Engineer: The target is a DUF6894 domain-containing protein from Brevundimonas, possibly just one domain of it.

Its sequence is: MRYFFDTVDPSGARRDGVGVDCPSDNSARRLARKALGEMFSDSPNEGDETYKISVRDNAGATVFAGTLAYRQDLTSF

The starting binder is a 123-residue nanobody: EVQLVESGGGLVKPGGSLRLSCAASGFTSSIKAMAWFRQAPGKEREFVSAILFFFLTGYADSVKGRFTISRDNAKNSLYLQMNSLRAEDTAVYYCAALFGYNFNLNPDEADVWGQGTLVTVSS

Here is the predicted structure of the unmutated complex.
């Protein structure tokens, strides 16, 4: 089944017009969670950051919506 | 700066196979996604396949099941295995790279393009 991975990062929001073929909703959710972590790991860590992924199925229904928010508590030690 | 160089295009008969390669060089740590696009004469450039990071792969419906995208374990090299080729696959194939934290696979989002490699499928 095809799933569409819409993203939000500090540079803006992107709508996925292509999609990824996954065997199940659970497979698509696992990929979304992994991708969310990769977005953070690639970040330059320039203060507070928010990353979002929303996964739509082929019927337009949302099967995953996730947010990763990063905050630095102390920067001057 | 990033540079992309395609190779592997050529003439092939219908039902045949080709493997395209794209070597990325320069500041390649900025590349988050790579993709293949193609342009047939008189048509707009169209999406073929993309890979985001090293695991999110997408395909145009017209190539699904026949084409396979992958990235090399040496990273920053991309290829497209094209099987069961048809006359309608004839086009110039372009490698593209996307920077930043983009999961967007739309053609308008490509940051760098290669020069293209011609694939001709003909009897």

What does the site look like?

Analyst: The structures and binding effects here are all computed predictions, with none measured in a laboratory. Numbering runs sequentially along each chain, without an antibody scheme.

The target offers a helical face with L31, K34, A35, E38, M39 and D42, strand residues including R2, F5, T7, D9, R14, V20 and D21, and a loop from R15 to G19. The binder's CDR2 lays F53 and F55 against the helix, while Y101 in CDR3 meets target D9, M39 and D42.

Engineer: For the opening round, give a verdict on N106Q: tighter, looser, or the same binding?

Analyst: Looser, by prediction. Binder N106, in CDR3, has no stable contact with the target, and glutamine only lengthens it by one carbon. Yet the variant cannot be placed reliably on the target. The contacts don't explain this, and the starting design stays.

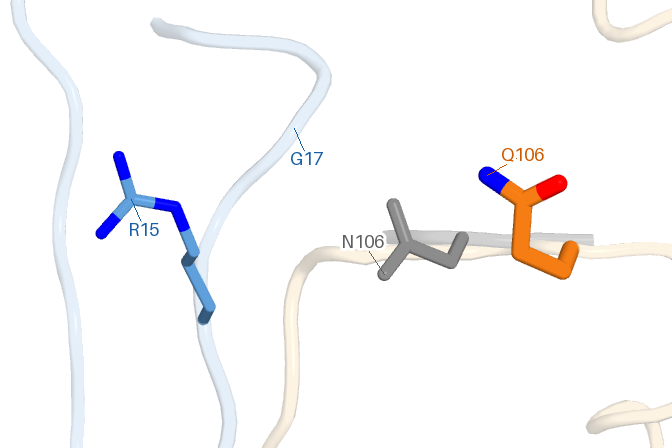
N106Q near target R15 and G17, with the old side chain gray, the new one orange and target residues blue. Dashes in these pictures mark polar contacts in a single prediction; the text goes by what most predictions agree on, which may be fewer bonds.

Engineer: Would N102Y with F103L make the binder better?

Analyst: Probably, yes; predicted binding improves. In CDR3, N102 only grazes target R14, whereas tyrosine packs against it, plausibly because an aromatic ring suits arginine's flat charged group. Binder F103 has no consistent partner, while leucine reaches the hydrophobic target V18. Either mutation could be responsible, and both carry forward in the best design so far.

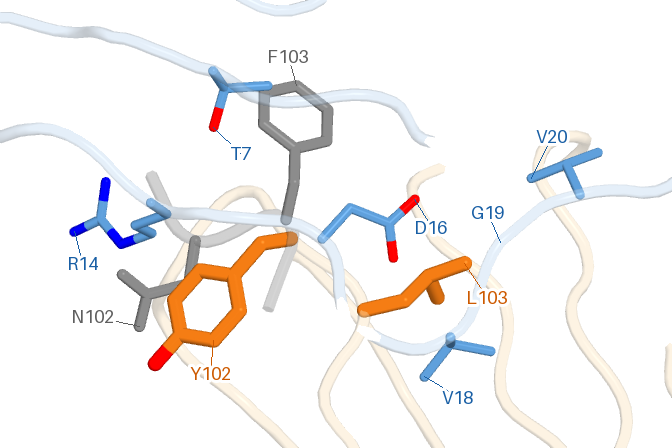
N102Y and F103L, with the old binder laid onto the new pose, beside target R14, D16 and V18.

Engineer: Imagine a version differing from the best design so far only by T57N and G100R. How would its affinity compare?

Analyst: Predicted affinity is far lower. T57 in CDR2 brushes target G19, V20 and D21, and G100 in CDR3 makes no lasting contact. The variant has no dependable bound arrangement. Replacing flexible glycine with a long, charged arginine might disturb CDR3, but the two effects can't be separated. Neither mutation is kept.

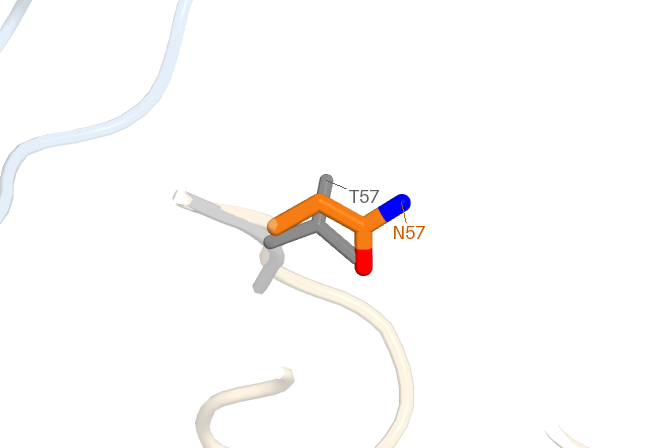
T57N, with no target residue close enough to be drawn.

Engineer: Would T57A likely compromise the binder's hold?

Analyst: Unlikely; the modelled hold stays about the same. Alanine retains only a light touch on target V20. Elsewhere, binder F53 trades target E38 for T7, binder F54 and L103 reach target D42 and D16 respectively, and binder Y101 loses a backbone hydrogen bond to target T7. Threonine's hydroxyl seems dispensable, but with no net gain, T57 stays.

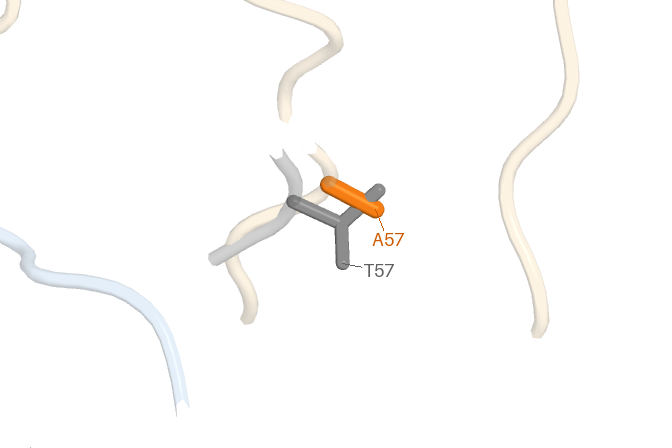
T57A, with no target residue within drawing range.

Engineer: Characterise the binding outcome of Y102R.

Analyst: Predicted binding is severely impaired. The tyrosine rests against target R14, and with arginine there no trustworthy pose emerges. Putting one positive charge beside another while removing the ring is a likely cause. Y102 is retained.

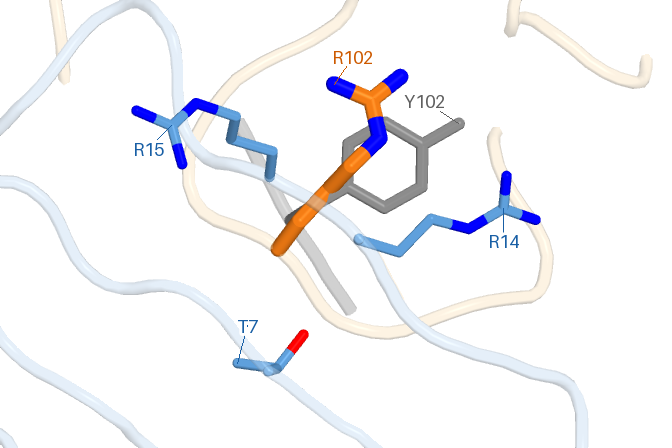
Y102R beside target T7, R14 and R15.

Engineer: How would you describe the impact of T57L on binding?

Analyst: Strongly negative, in the prediction. Threonine skims target G19, V20 and D21, while the leucine variant finds no clear placement and is dropped. Since alanine is tolerated, this position may lack room for a larger side chain.

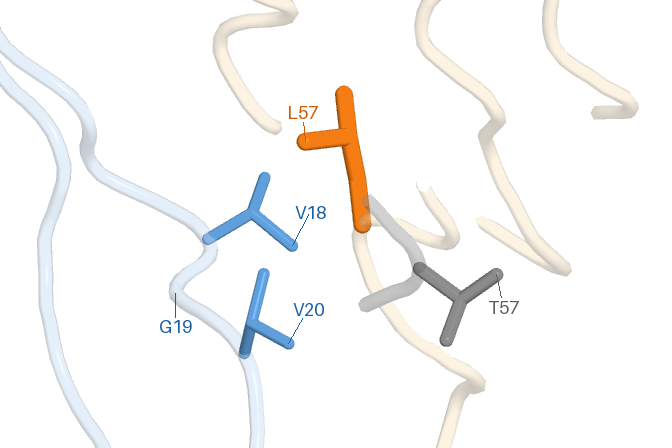
T57L beside target V18, G19 and V20.

Engineer: Your verdict on F55P: tighter, looser, or the same?

Analyst: Much looser, as computed. Binder F55 lies against target L31, K34, A35 and E38, where its ring can cover both hydrophobic residues and the carbon stems of charged ones. With proline, the pose is uncertain. Proline offers much less surface and restricts the backbone, and either could matter. F55 stays.

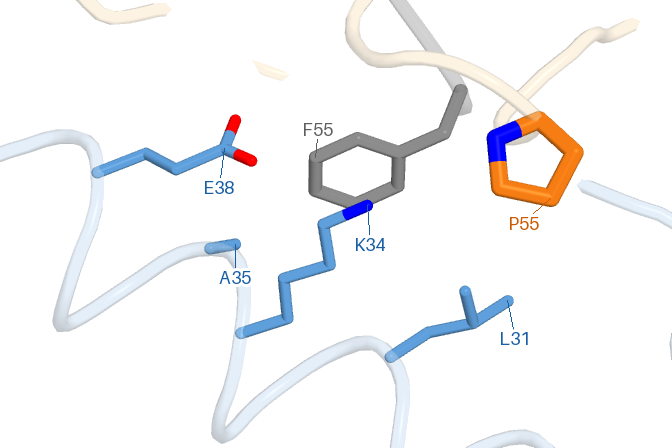
F55P beside target L31, K34, A35 and E38.

Engineer: Would F55N with T57V make the binder better?

Analyst: Probably not; it looks far worse in the prediction, with no reliable complex. Small, polar asparagine seems a poor substitute for F55's ring on the target helix, which would fit the proline result. But valine also replaces T57 near target V20, so the blame can't be assigned to one mutation. Both are dropped.

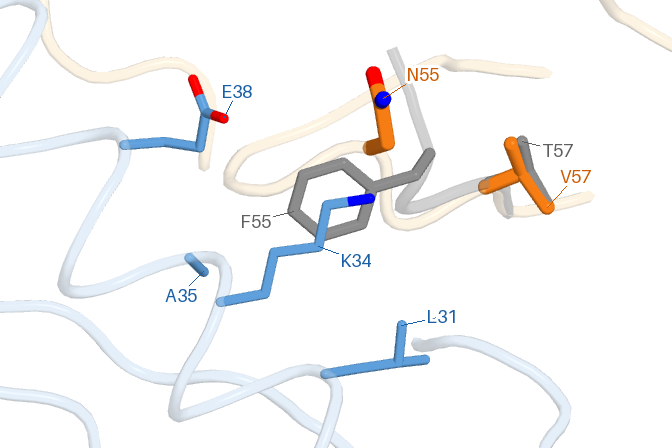
F55N and T57V, with the variant laid onto the earlier design's pose, beside target L31, K34, A35 and E38.

Engineer: Imagine the best design so far with only T57L and Y101H changed. How would its affinity compare?

Analyst: Expected affinity is much lower. Binder Y101 packs against target D9, M39 and D42, hydrogen-bonds to D42, and makes a backbone hydrogen bond to T7. Histidine is shorter and might not span those partners, though the variant's pose is too uncertain to tell. T57L is already very damaging alone, so this round doesn't establish what histidine costs. Neither is kept.

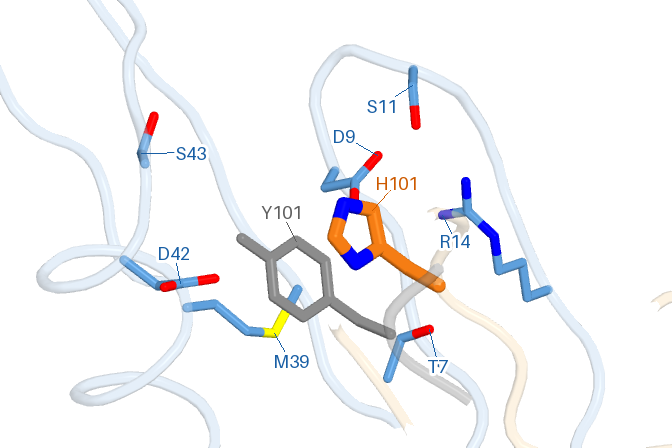
Y101H, with the variant laid onto the earlier design's pose, among target residues including T7, D9, M39 and D42.

Engineer: Would F54D likely compromise the hold?

Analyst: Unlikely; the hold is predicted to tighten greatly. Neither phenylalanine nor aspartate at this CDR2 position touches the target consistently, and the one added contact is between binder L103 and target D16. That hardly explains so large a gain. Replacing an unused hydrophobic ring with a water-friendly group may favor a useful loop shape. F54D joins the best design so far.

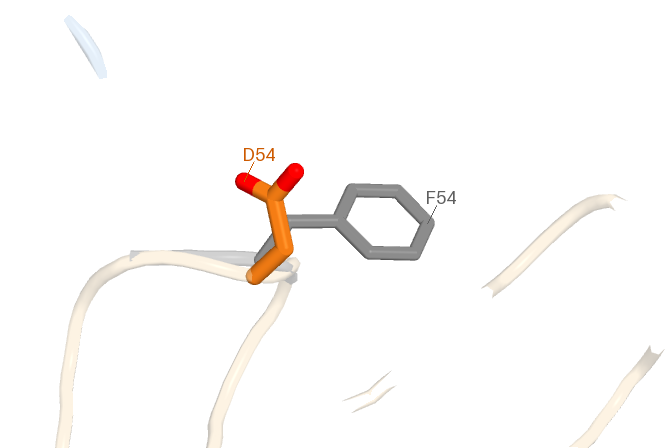
F54D, with no target residue near enough to be shown.

Engineer: Characterise the binding outcome of G58K.

Analyst: Heavily impaired, according to the prediction. G58 in CDR2 lightly touches target V18 and G19. Lysine packs against both and V20, and forms a salt bridge with target D16. However, binder L103 leaves target D16 and V18 for F5 and T7, and binder Y101 loses its backbone bond to target T7. The added bulk seems to displace CDR3, costing more than the salt bridge earns. G58 stays.

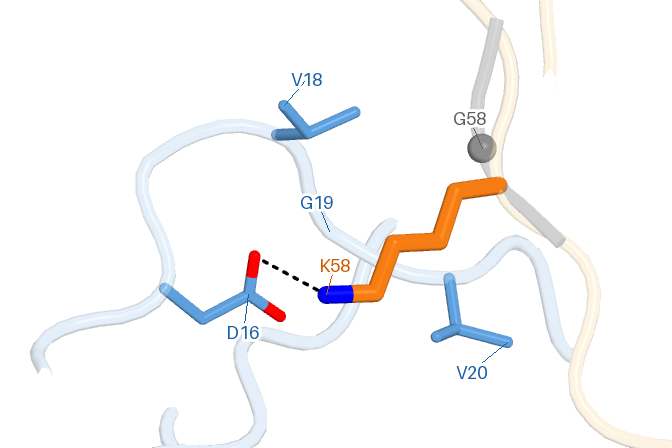
G58K beside target D16, V18, G19 and V20.

Engineer: How would you describe the impact of L105D?

Analyst: Positive, most likely, for predicted binding. In the best design so far, L105 in CDR3 sits against target G17, while aspartate sits against target V18. No salt bridge appears, so the gain may come from placing a polar group at a partly exposed spot. L105D carries forward.

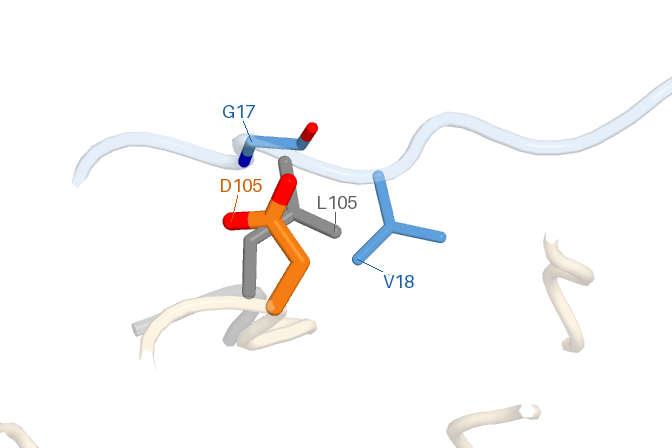
L105D beside target G17 and V18.

Engineer: Give a verdict on D105N: tighter, looser, or the same?

Analyst: About the same, as modelled. Asparagine keeps the contact with target V18, adds packing against target G17 and hydrogen-bonds to its backbone. The negative charge therefore seems unnecessary, and the new bond may merely replace one to water. D105 stays.

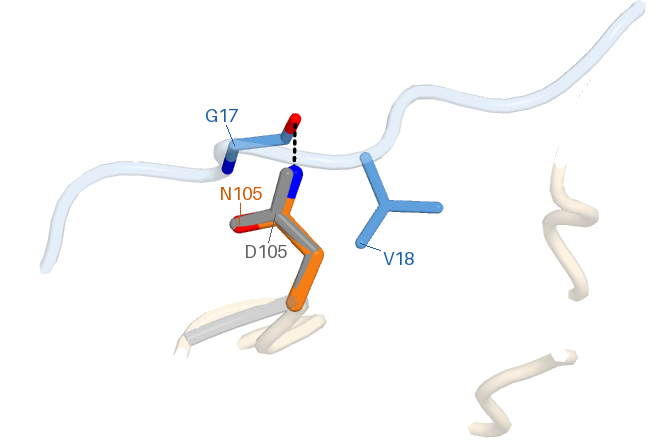
D105N beside target G17 and V18.

Engineer: Would L103F make the binder better?

Analyst: Probably not; computed binding is far worse. Leucine packs against target D16 and V18. The restored phenylalanine meets target V18 and V20 instead, and binder D105 loses its contact with V18. The rigid ring seems to fit this loop less well. This round isolates position 103 and supports keeping leucine in the present design.

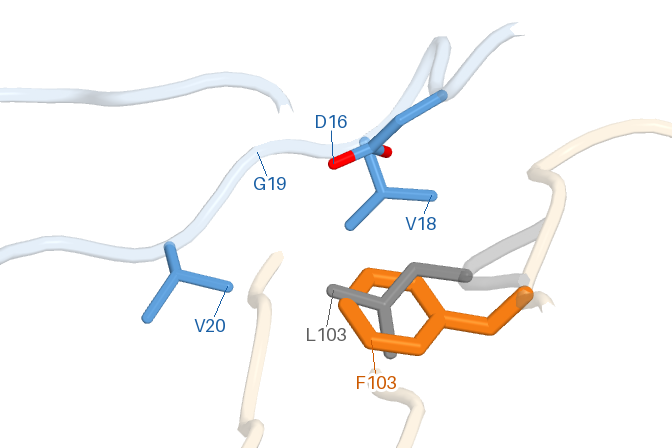
L103F beside target D16, V18, G19 and V20.

Engineer: Imagine changing the best design so far only by D105K. How would its affinity compare?

Analyst: Predicted affinity is comparable. Like asparagine, lysine keeps target V18, packs against target G17 and bonds to its backbone. Even reversing the charge has little effect, which suggests polarity matters more than sign. D105 remains.

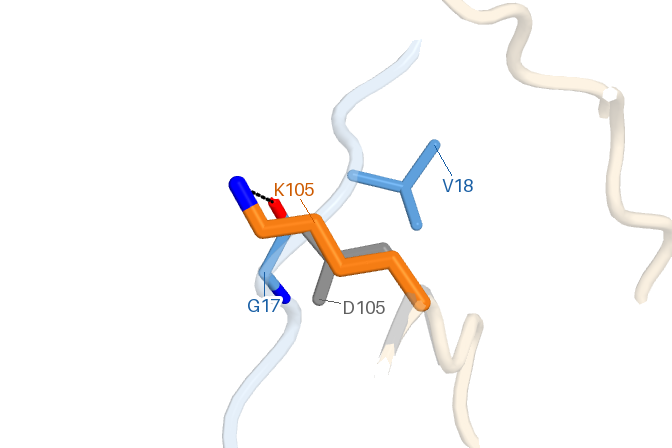
D105K beside target G17 and V18.

Engineer: Would D105A likely compromise the hold?

Analyst: Unlikely; the predicted hold is roughly unchanged. Where aspartate packs against target V18, alanine only brushes G17 and V18. So a polar group isn't required either, and the earlier gain may owe more to removing leucine. Alanine is not adopted.

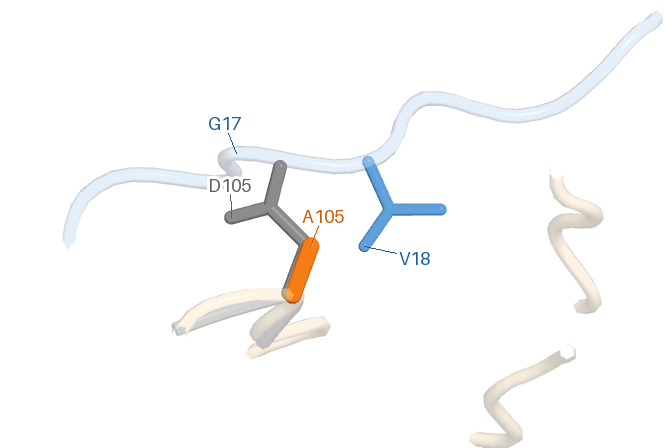
D105A beside target G17 and V18.

Engineer: Characterise the binding outcome of D105W.

Analyst: Modelled binding is greatly impaired. Tryptophan gives up target V18 without finding a stable partner, and binder L103 loses V18 too. New packing of binder K32 against target D42, and binder N104 against target G17, doesn't compensate. Together with leucine, this suggests bulky hydrophobic groups suit position 105 poorly. D105 stays.

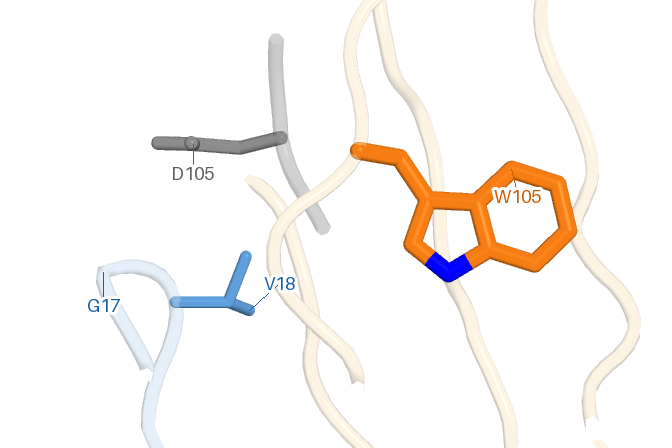
D105W beside target G17 and V18.

Engineer: Which design is best overall?

Analyst: The one carrying F54D, N102Y, F103L and L105D. It is predicted to bind far better than the start, with a confidently modelled interface.

Its sequence is: EVQLVESGGGLVKPGGSLRLSCAASGFTSSIKAMAWFRQAPGKEREFVSAILFDFLTGYADSVKGRFTISRDNAKNSLYLQMNSLRAEDTAVYYCAALFGYYLNDNPDEADVWGQGTLVTVSS

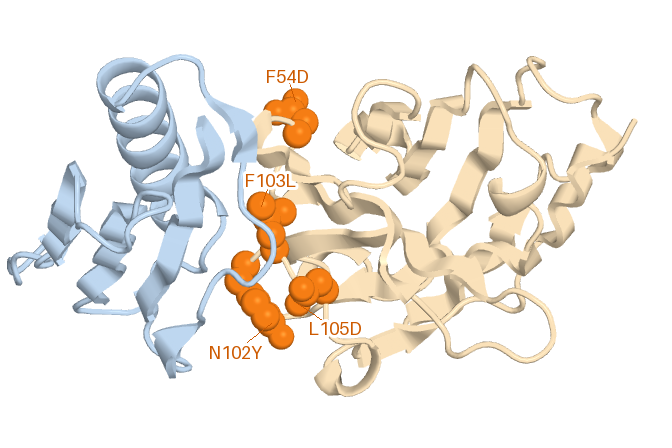
The whole final complex, with the target pale blue, the binder pale orange and side chains that differ from the start as orange spheres.

Engineer: What does this target want from a binder?

Analyst: The predictions favor hydrophobic cover for the target helix, supplied by binder F53 and F55, with L56 reaching target F5, V20 and L31. Binder Y101 links strand and helix through packing and hydrogen bonds. Around them, binder F47 meets target V18, and binder K32, D61 and K64 form salt bridges with target D42, R2 and D21 respectively. Of these binder positions, only 55 is mutated alone, so the case for the others rests on modelled contacts.

In CDR3, the predictions favor tyrosine at 102 against target R14, leucine at 103 against target D16 and V18, and a small or polar residue at 105. In CDR2, they favor aspartate over phenylalanine at 54, threonine or alanine at 57, and glycine at 58. They argue against proline at 55, leucine at 57, lysine at 58, arginine at 102, phenylalanine at 103 and bulky hydrophobic groups at 105, even where such a change adds contacts.